Designing a nanobody against an IPT/TIG domain-containing protein

The target was an IPT/TIG domain-containing protein from a Gemmatimonadota bacterium.

Target sequence: MPGSYALKSFCSGTKPDRAGTSGNNITITGTNAIGNFSASVTSQGITTNYSGTYSTTPPDGITVHLTSPLPTDLVGTYRLRNDSLAVSGTVAGQRLSLVGTRVP

Starting nanobody, numbered sequentially along the chain: QVQLQESGGGLVQPGGSLRLSCAASGDISDFLIVGWYRQSPGKQRELVATINYFGDTNHVYSVKGRFTISRENAKNAWYLQMNSLKPEDTGVYYCHADDFDDRDSWGQGTQVTVSS

Folding the sequences together gives this model.
Amino acid sequence: MPGSYALKSFCSGTKPDRAGTSGNNITITGTNAIGNFSASVTSQGITTNYSGTYSTTPPDGITVHLTSPLPTDLVGTYRLRNDSLAVSGTVAGQRLSLVGTRVP
Amino acid sequence: QVQLQESGGGLVQPGGSLRLSCAASGDISDFLIVGWYRQSPGKQRELVATINYFGDTNHVYSVKGRFTISRENAKNAWYLQMNSLKPEDTGVYYCHADDFDDRDSWGQGTQVTVSS
Repeated sequence: MPGSYALKSFCSGTKPDRAGTSGNNITITGTNAIGNFSASVTSQGITTNYSGTYSTTPPDGITVHLTSPLPTDLVGTYRLRNDSLAVSGTVAGQRLSLVGTRVP
Repeated sequence: QVQLQESGGGLVQPGGSLRLSCAASGDISDFLIVGWYRQSPGKQRELVATINYFGDTNHVYSVKGRFTISRENAKNAWYLQMNSLKPEDTGVYYCHADDFDDRDSWGQGTQVTVSS
């Protein structure tokens, strides 16, 4: 799971609503089982910086402990294959999903 | 590498509707993200909308509320419903896909012309 990822999609909120984002990134450190992340997401000219930790539970469970900008937890699922990461889950009762590809 | 083919383009009056289809030659259920881009004459290709692996969508601001992307994994296809079309929507529309191996595929494009 470690690496720098270019975000291809970042969605939060209710359907069909998608909080569209582009040109955004996430950096992950640690192992496939546990680590830290930081992310920069820009939407409509406003950049939000996220940081926190994660842990995984076989076969596809993930818990994300966001610490910034506000403490909150995401409990959900992930898929990691080669250079691609997909994560989805629920944060405070709202659906969130992201997909990204590892960059050199 | 999967082959992509667009259909559904054409000539339509302002305020009209079109539905674009992208047919893939293989299974798309593992595609990380699929989408639509467009290119107007003299401009660079720009993103229009995406739908990710989980079925969540993003639309660029200029088409939000008018266009709706959808995905049918069982039919190896995704679609763009375009309503309330404007002359500035004129261009060649391309479908695009990224798989989980960071390999992308492009269709050859379909012309959409919005003119009175």

Every structure described here, and every gain, loss or lack of change in affinity, was a computational estimate rather than a measurement.

The first round changed the binder's CDR2, with F to Y at position 54 and D to E at position 56. Predicted affinity fell. F54 had rested on the target's A86, V87, S88, S97 and V99, with a backbone hydrogen bond to R95. The tyrosine bonded to the backbone of A86 but gave up the V99 contact and the R95 bond. The longer E56 kept the salt bridge to R95 but lost the hydrogen bond to S97, so even these conservative substitutions seemed to disturb a close fit.

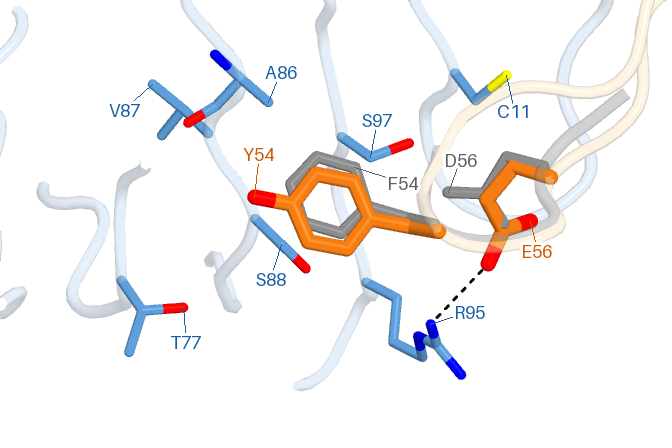
F to Y at 54 and D to E at 56 near target A86, R95 and S97, with old side chains gray, new ones orange and target residues blue. The close-ups each come from a single predicted structure, whose polar contacts are dashed; a bond that most other predictions lack is treated as absent in the text.

Round two returned to the starting design for N to D at position 58 and F to L at position 100, and the predicted effect was negative. D58 traded a hydrogen bond with target S9 for one with the backbone of R18. In CDR3, F100 had lain against target R79, R81, S84 and A86, whereas leucine reached only R81 and lost the backbone bond to S84. A flat ring may cover this arginine-lined patch better.

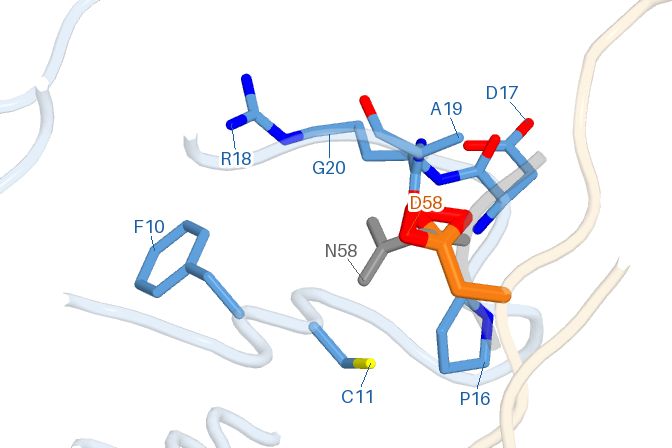
N to D at 58, near target D17, R18 and A19.

Next came F to L at position 54 with D to N at position 98. Predicted affinity fell sharply. The variant could not be placed reliably on the target, so its contacts were unknown. It had given up both the ring at 54 and the charge that paired D98 with target K8.

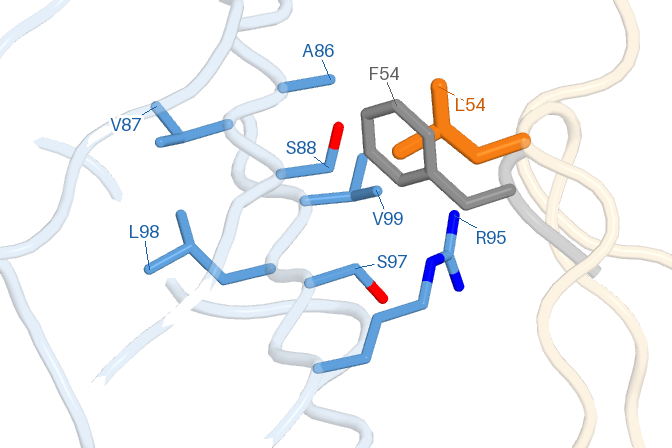
F to L at 54, near target A86, S88 and S97.

With F to Q at position 54 and D to N at position 101, the predicted effect was strongly negative. No dependable complex emerged. Glutamine is probably a poor replacement for a broad nonpolar ring, although the change to D101, which had hydrogen-bonded to target N82, could also have contributed.

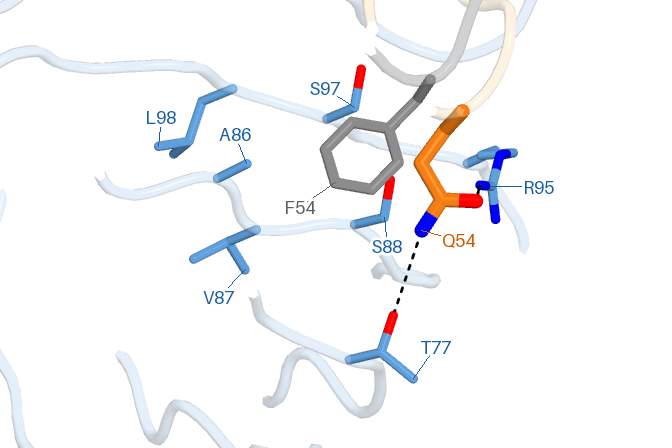
F to Q at 54, near target A86, V87 and S88.

Round five combined N to Y at position 52 with G to D at position 55, and predicted affinity dropped steeply. The binding arrangement became uncertain. N52 had hydrogen-bonded to target S9 and S97, a job a bulky tyrosine might not fit. G55 had made no lasting contact, but glycine can allow a loop to turn tightly.

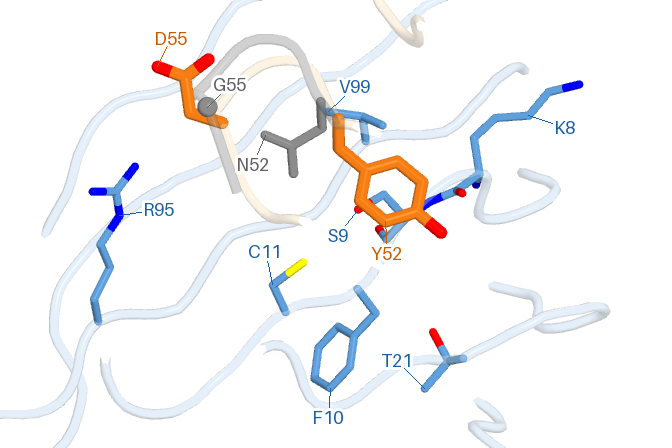
N to Y at 52 and G to D at 55, overlaid on the earlier design's pose near target S9, C11 and R95.

G to Y at position 55, together with F to N at position 100, had a large negative predicted effect. Again there was no trustworthy model of the complex. Besides replacing the glycine, this pair left a small polar side chain where a ring had covered target R79 and R81.

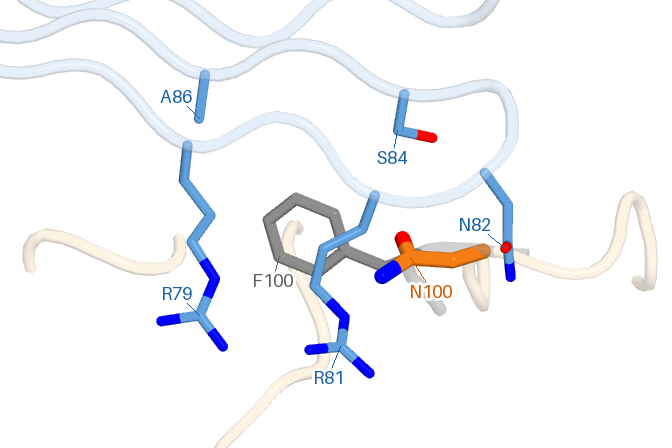
F to N at 100, near target R79, R81 and S84.

Round seven tried F to H at position 54 and D to E at position 56. Predicted affinity fell a long way, and the binder's placement was unresolved. The first round had also contained E56, with a milder loss, which suggested that the smaller, more polar histidine suited position 54 less well than tyrosine.

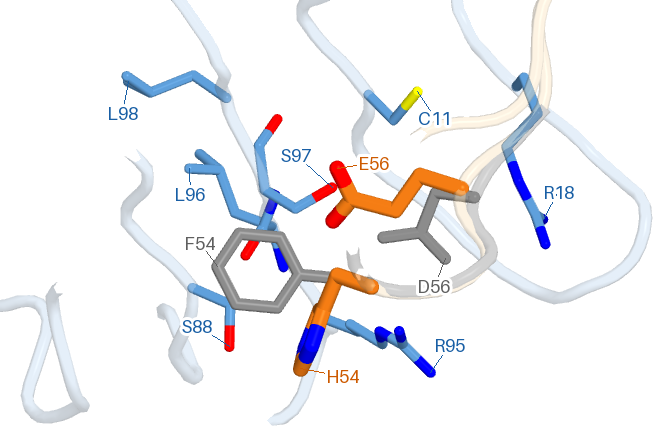
F to H at 54 and D to E at 56, superimposed on the earlier design's pose near target S88, R95 and S97.

For D to A at position 56 with T to D at position 57, the predicted effect was negative. Alanine still touched target C11 but could not form the salt bridge to R95 or the hydrogen bond to S97, and F54 lost its backbone bond to R95. D57 only grazed C11, so moving the negative charge one position along did not restore the pairing.

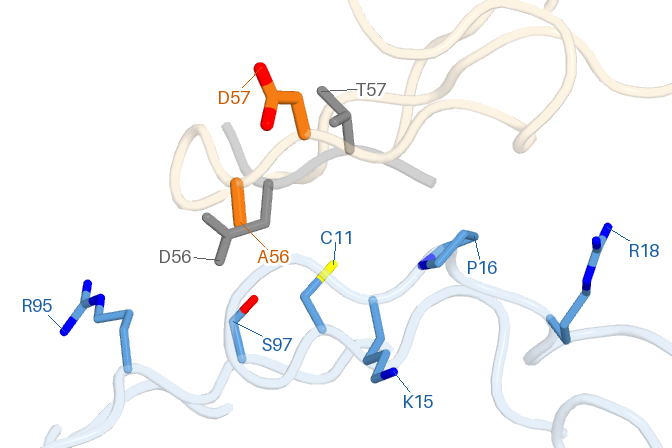
D to A at 56 and T to D at 57, near target C11, R95 and S97.

Round nine substituted Y to L at position 53 and T to I at position 57, and predicted affinity fell heavily. The modelling gave no convincing complex. Y53 had touched target A86 and hydrogen-bonded to R79, a bond that leucine's side chain cannot make, while T57 had been only marginally involved.

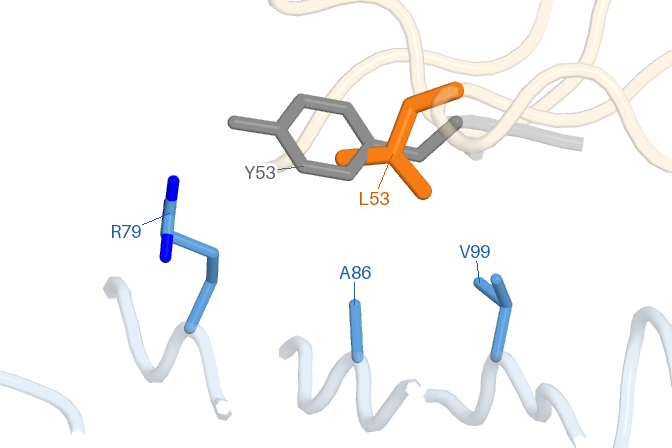
Y to L at 53, near target R79, A86 and V99.

D to W at position 56 and T to E at position 57 followed, with a strongly negative predicted effect. The new contacts could not be established. Tryptophan put a large uncharged ring in place of the short acid beside target R95 and S97, plausibly adding crowding to the loss of polar bonds.

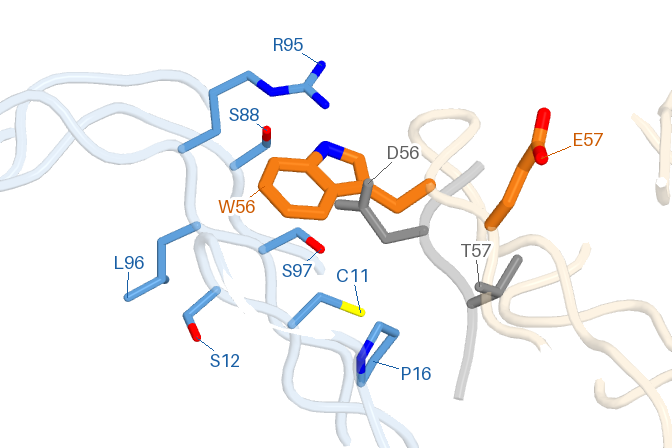
D to W at 56 and T to E at 57, near target C11, R95 and S97.

Round eleven paired I to V at position 33, in CDR1, with D to L at position 56. Predicted affinity dropped substantially, with no well-defined position for the binder. Valine shortened a side chain that had reached target K8 and V99, and leucine offered R95 no counter-charge.

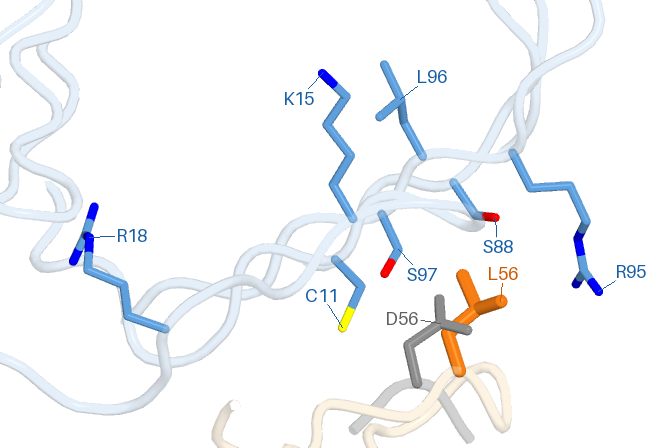
D to L at 56, near target C11, R95 and S97.

Y to D at position 53 and D to N at position 102 gave a steep fall in predicted affinity. The complex remained in doubt. An acid might seem a natural partner for target R79, but aspartate lacks tyrosine's reach and packing surface. D102 had only brushed target S84 and T101.

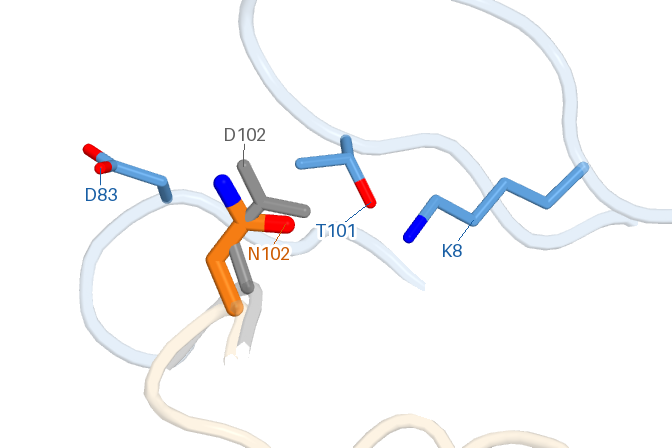
D to N at 102, near target K8, D83 and T101.

Round thirteen, still working from the starting design, made D to L at position 98 and F to W at position 100. Predicted affinity rose. L98 packed against target K8 in place of the salt bridge, and W100 kept the phenylalanine's partners and its backbone bond to S84. Elsewhere, binder N58 gained contact with target D17 and binder D102 bonded to target T101, while F54 lost its V99 contact and R95 bond. The larger ring may have covered the arginines more fully, but neither substitution was tested alone. Both were carried forward in the best design so far.

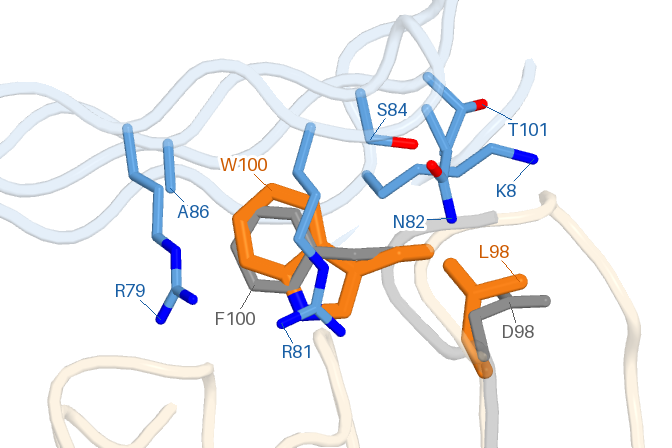
F to W at 100 and D to L at 98, near target K8, R79, R81 and S84.

On that design, D to E at position 56 and W to Y at position 100 had a severely negative predicted effect. No credible arrangement was found. E56 had lost the bond to target S97 in the first round, so this result could not show whether tyrosine itself was unsuitable at 100.

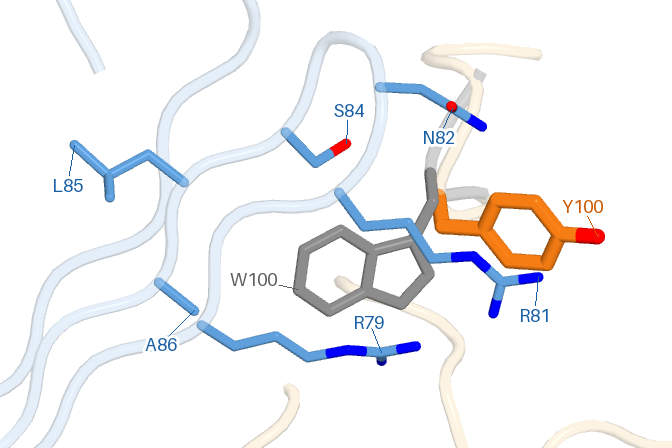
W to Y at 100, near target R79, R81 and A86.

Round fifteen introduced D to I at both positions 56 and 101, and predicted affinity fell sharply. The isoleucines still touched target R95 and N82 respectively, but the salt bridge and hydrogen bonds of the aspartates were gone. Binder N52 also lost its bond to S9, and F54 its contact with S97. Nonpolar contact apparently could not replace that polar network.

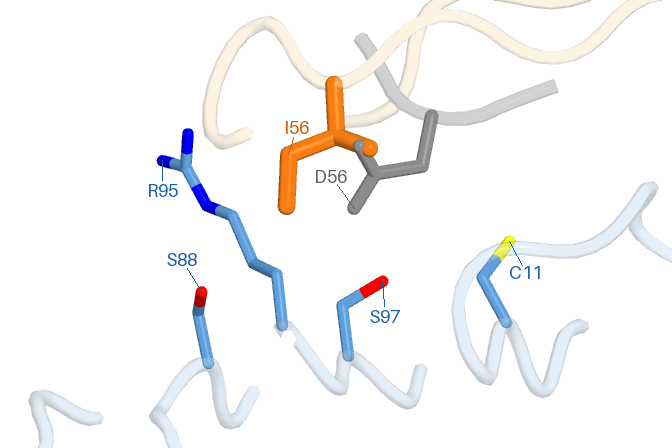
D to I at 56, near target C11, R95 and S97.

With I to L at position 33 and D to S at position 101, predicted affinity rose. L33 stayed against target K8 but no longer touched S9, and S101 kept the hydrogen bond to N82 without needing a charge. The contacts did not explain the gain. Both substitutions joined the best design so far.

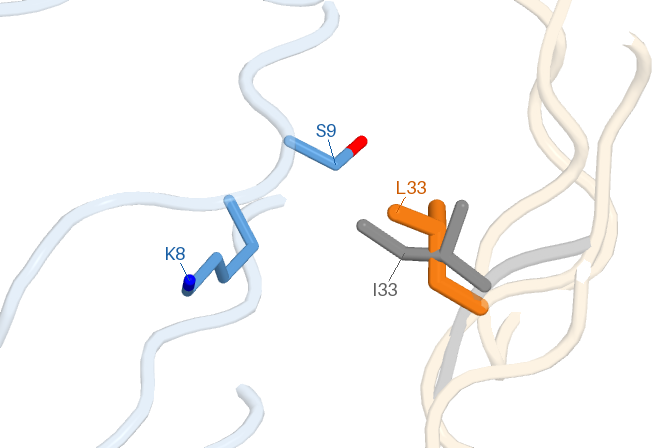
I to L at 33, near target K8 and S9.

Round seventeen tested N to G at position 58 and L to R at position 98. The predicted effect was negative. N58 had by then been bonding to the backbone of target D17 and R18, and glycine only skimmed that loop. R98 still packed against target K8 but brought positive charges together, a likely further cost. The pair was dropped.

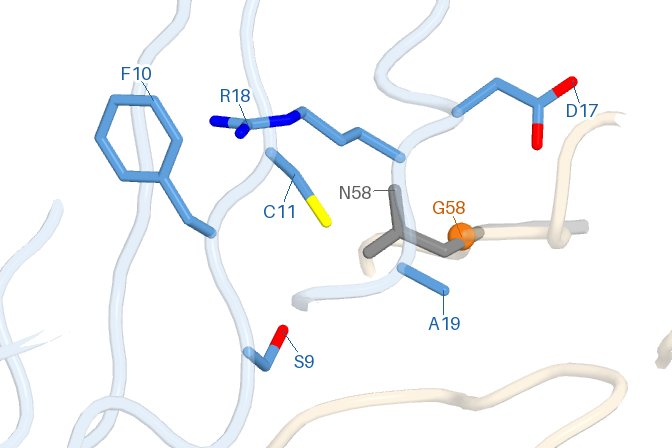
N to G at 58, near target D17, R18 and A19.

Round eighteen made S to R at position 101 and D to P at position 102, and predicted affinity rose. R101 lost the bond to target N82 and made only glancing contact, but the backbone of W100 now bonded to N82. P102 exchanged a hydrogen bond with target T101 for packing against D83 and T101. Proline may have steadied CDR3, and the shift in charge may have suited the acidic D83. Both substitutions were kept.

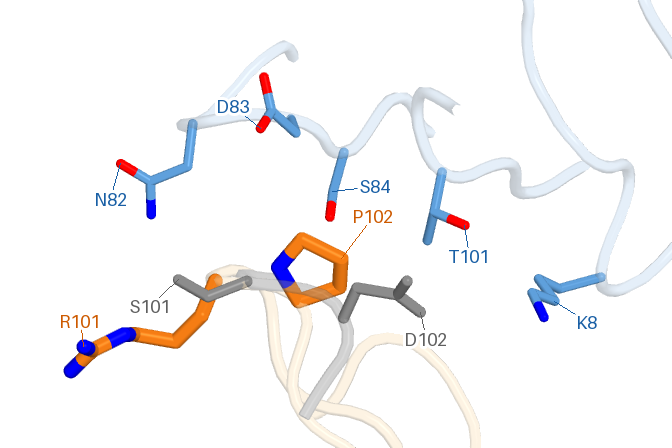
D to P at 102 and S to R at 101, near target N82, D83 and T101.

This was the best design overall, with a confidently modelled interface and predicted affinity far above the start. It carried L33, L98, W100, R101 and P102, with CDR2 unchanged.

Final sequence: QVQLQESGGGLVQPGGSLRLSCAASGDISDFLLVGWYRQSPGKQRELVATINYFGDTNHVYSVKGRFTISRENAKNAWYLQMNSLKPEDTGVYYCHALDWRPRDSWGQGTQVTVSS

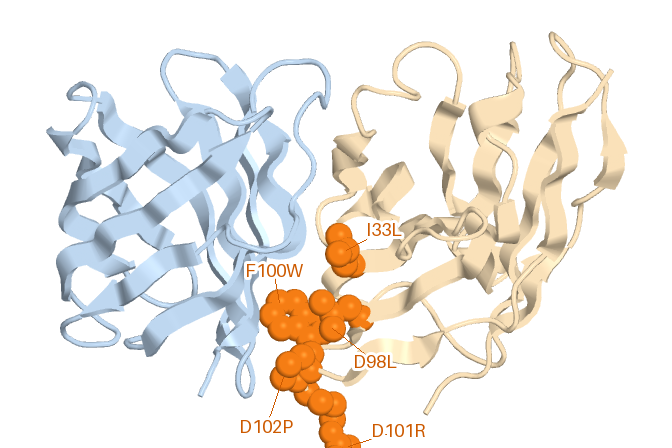
The whole final complex, with the target pale blue, the binder pale orange and side chains that differ from the start as orange spheres.

For this target, the predictions favored keeping the binder's CDR2: N52 bonding to target S9 and S97, Y53 reaching R79, the F54 ring lying across A86 to S88, a short acid at 56 pairing with R95 and S97, and N58 bonding to the backbone around R18. They also favored a large aromatic at 100 over target R79, R81, S84 and A86, leucines at 33 and 98 against K8, and arginine and proline at 101 and 102 near D83. Binder D30, bridging to R79 and R81, and L32, against S84 and V99, supported the interface but were never varied.

The predictions argued against replacing the rings at 53 and 54 or the glycine at 55, lengthening or neutralizing D56, putting a small side chain at 100, and placing a positive charge beside target K8. Because every round changed two positions, these preferences were inferred from pairs of substitutions.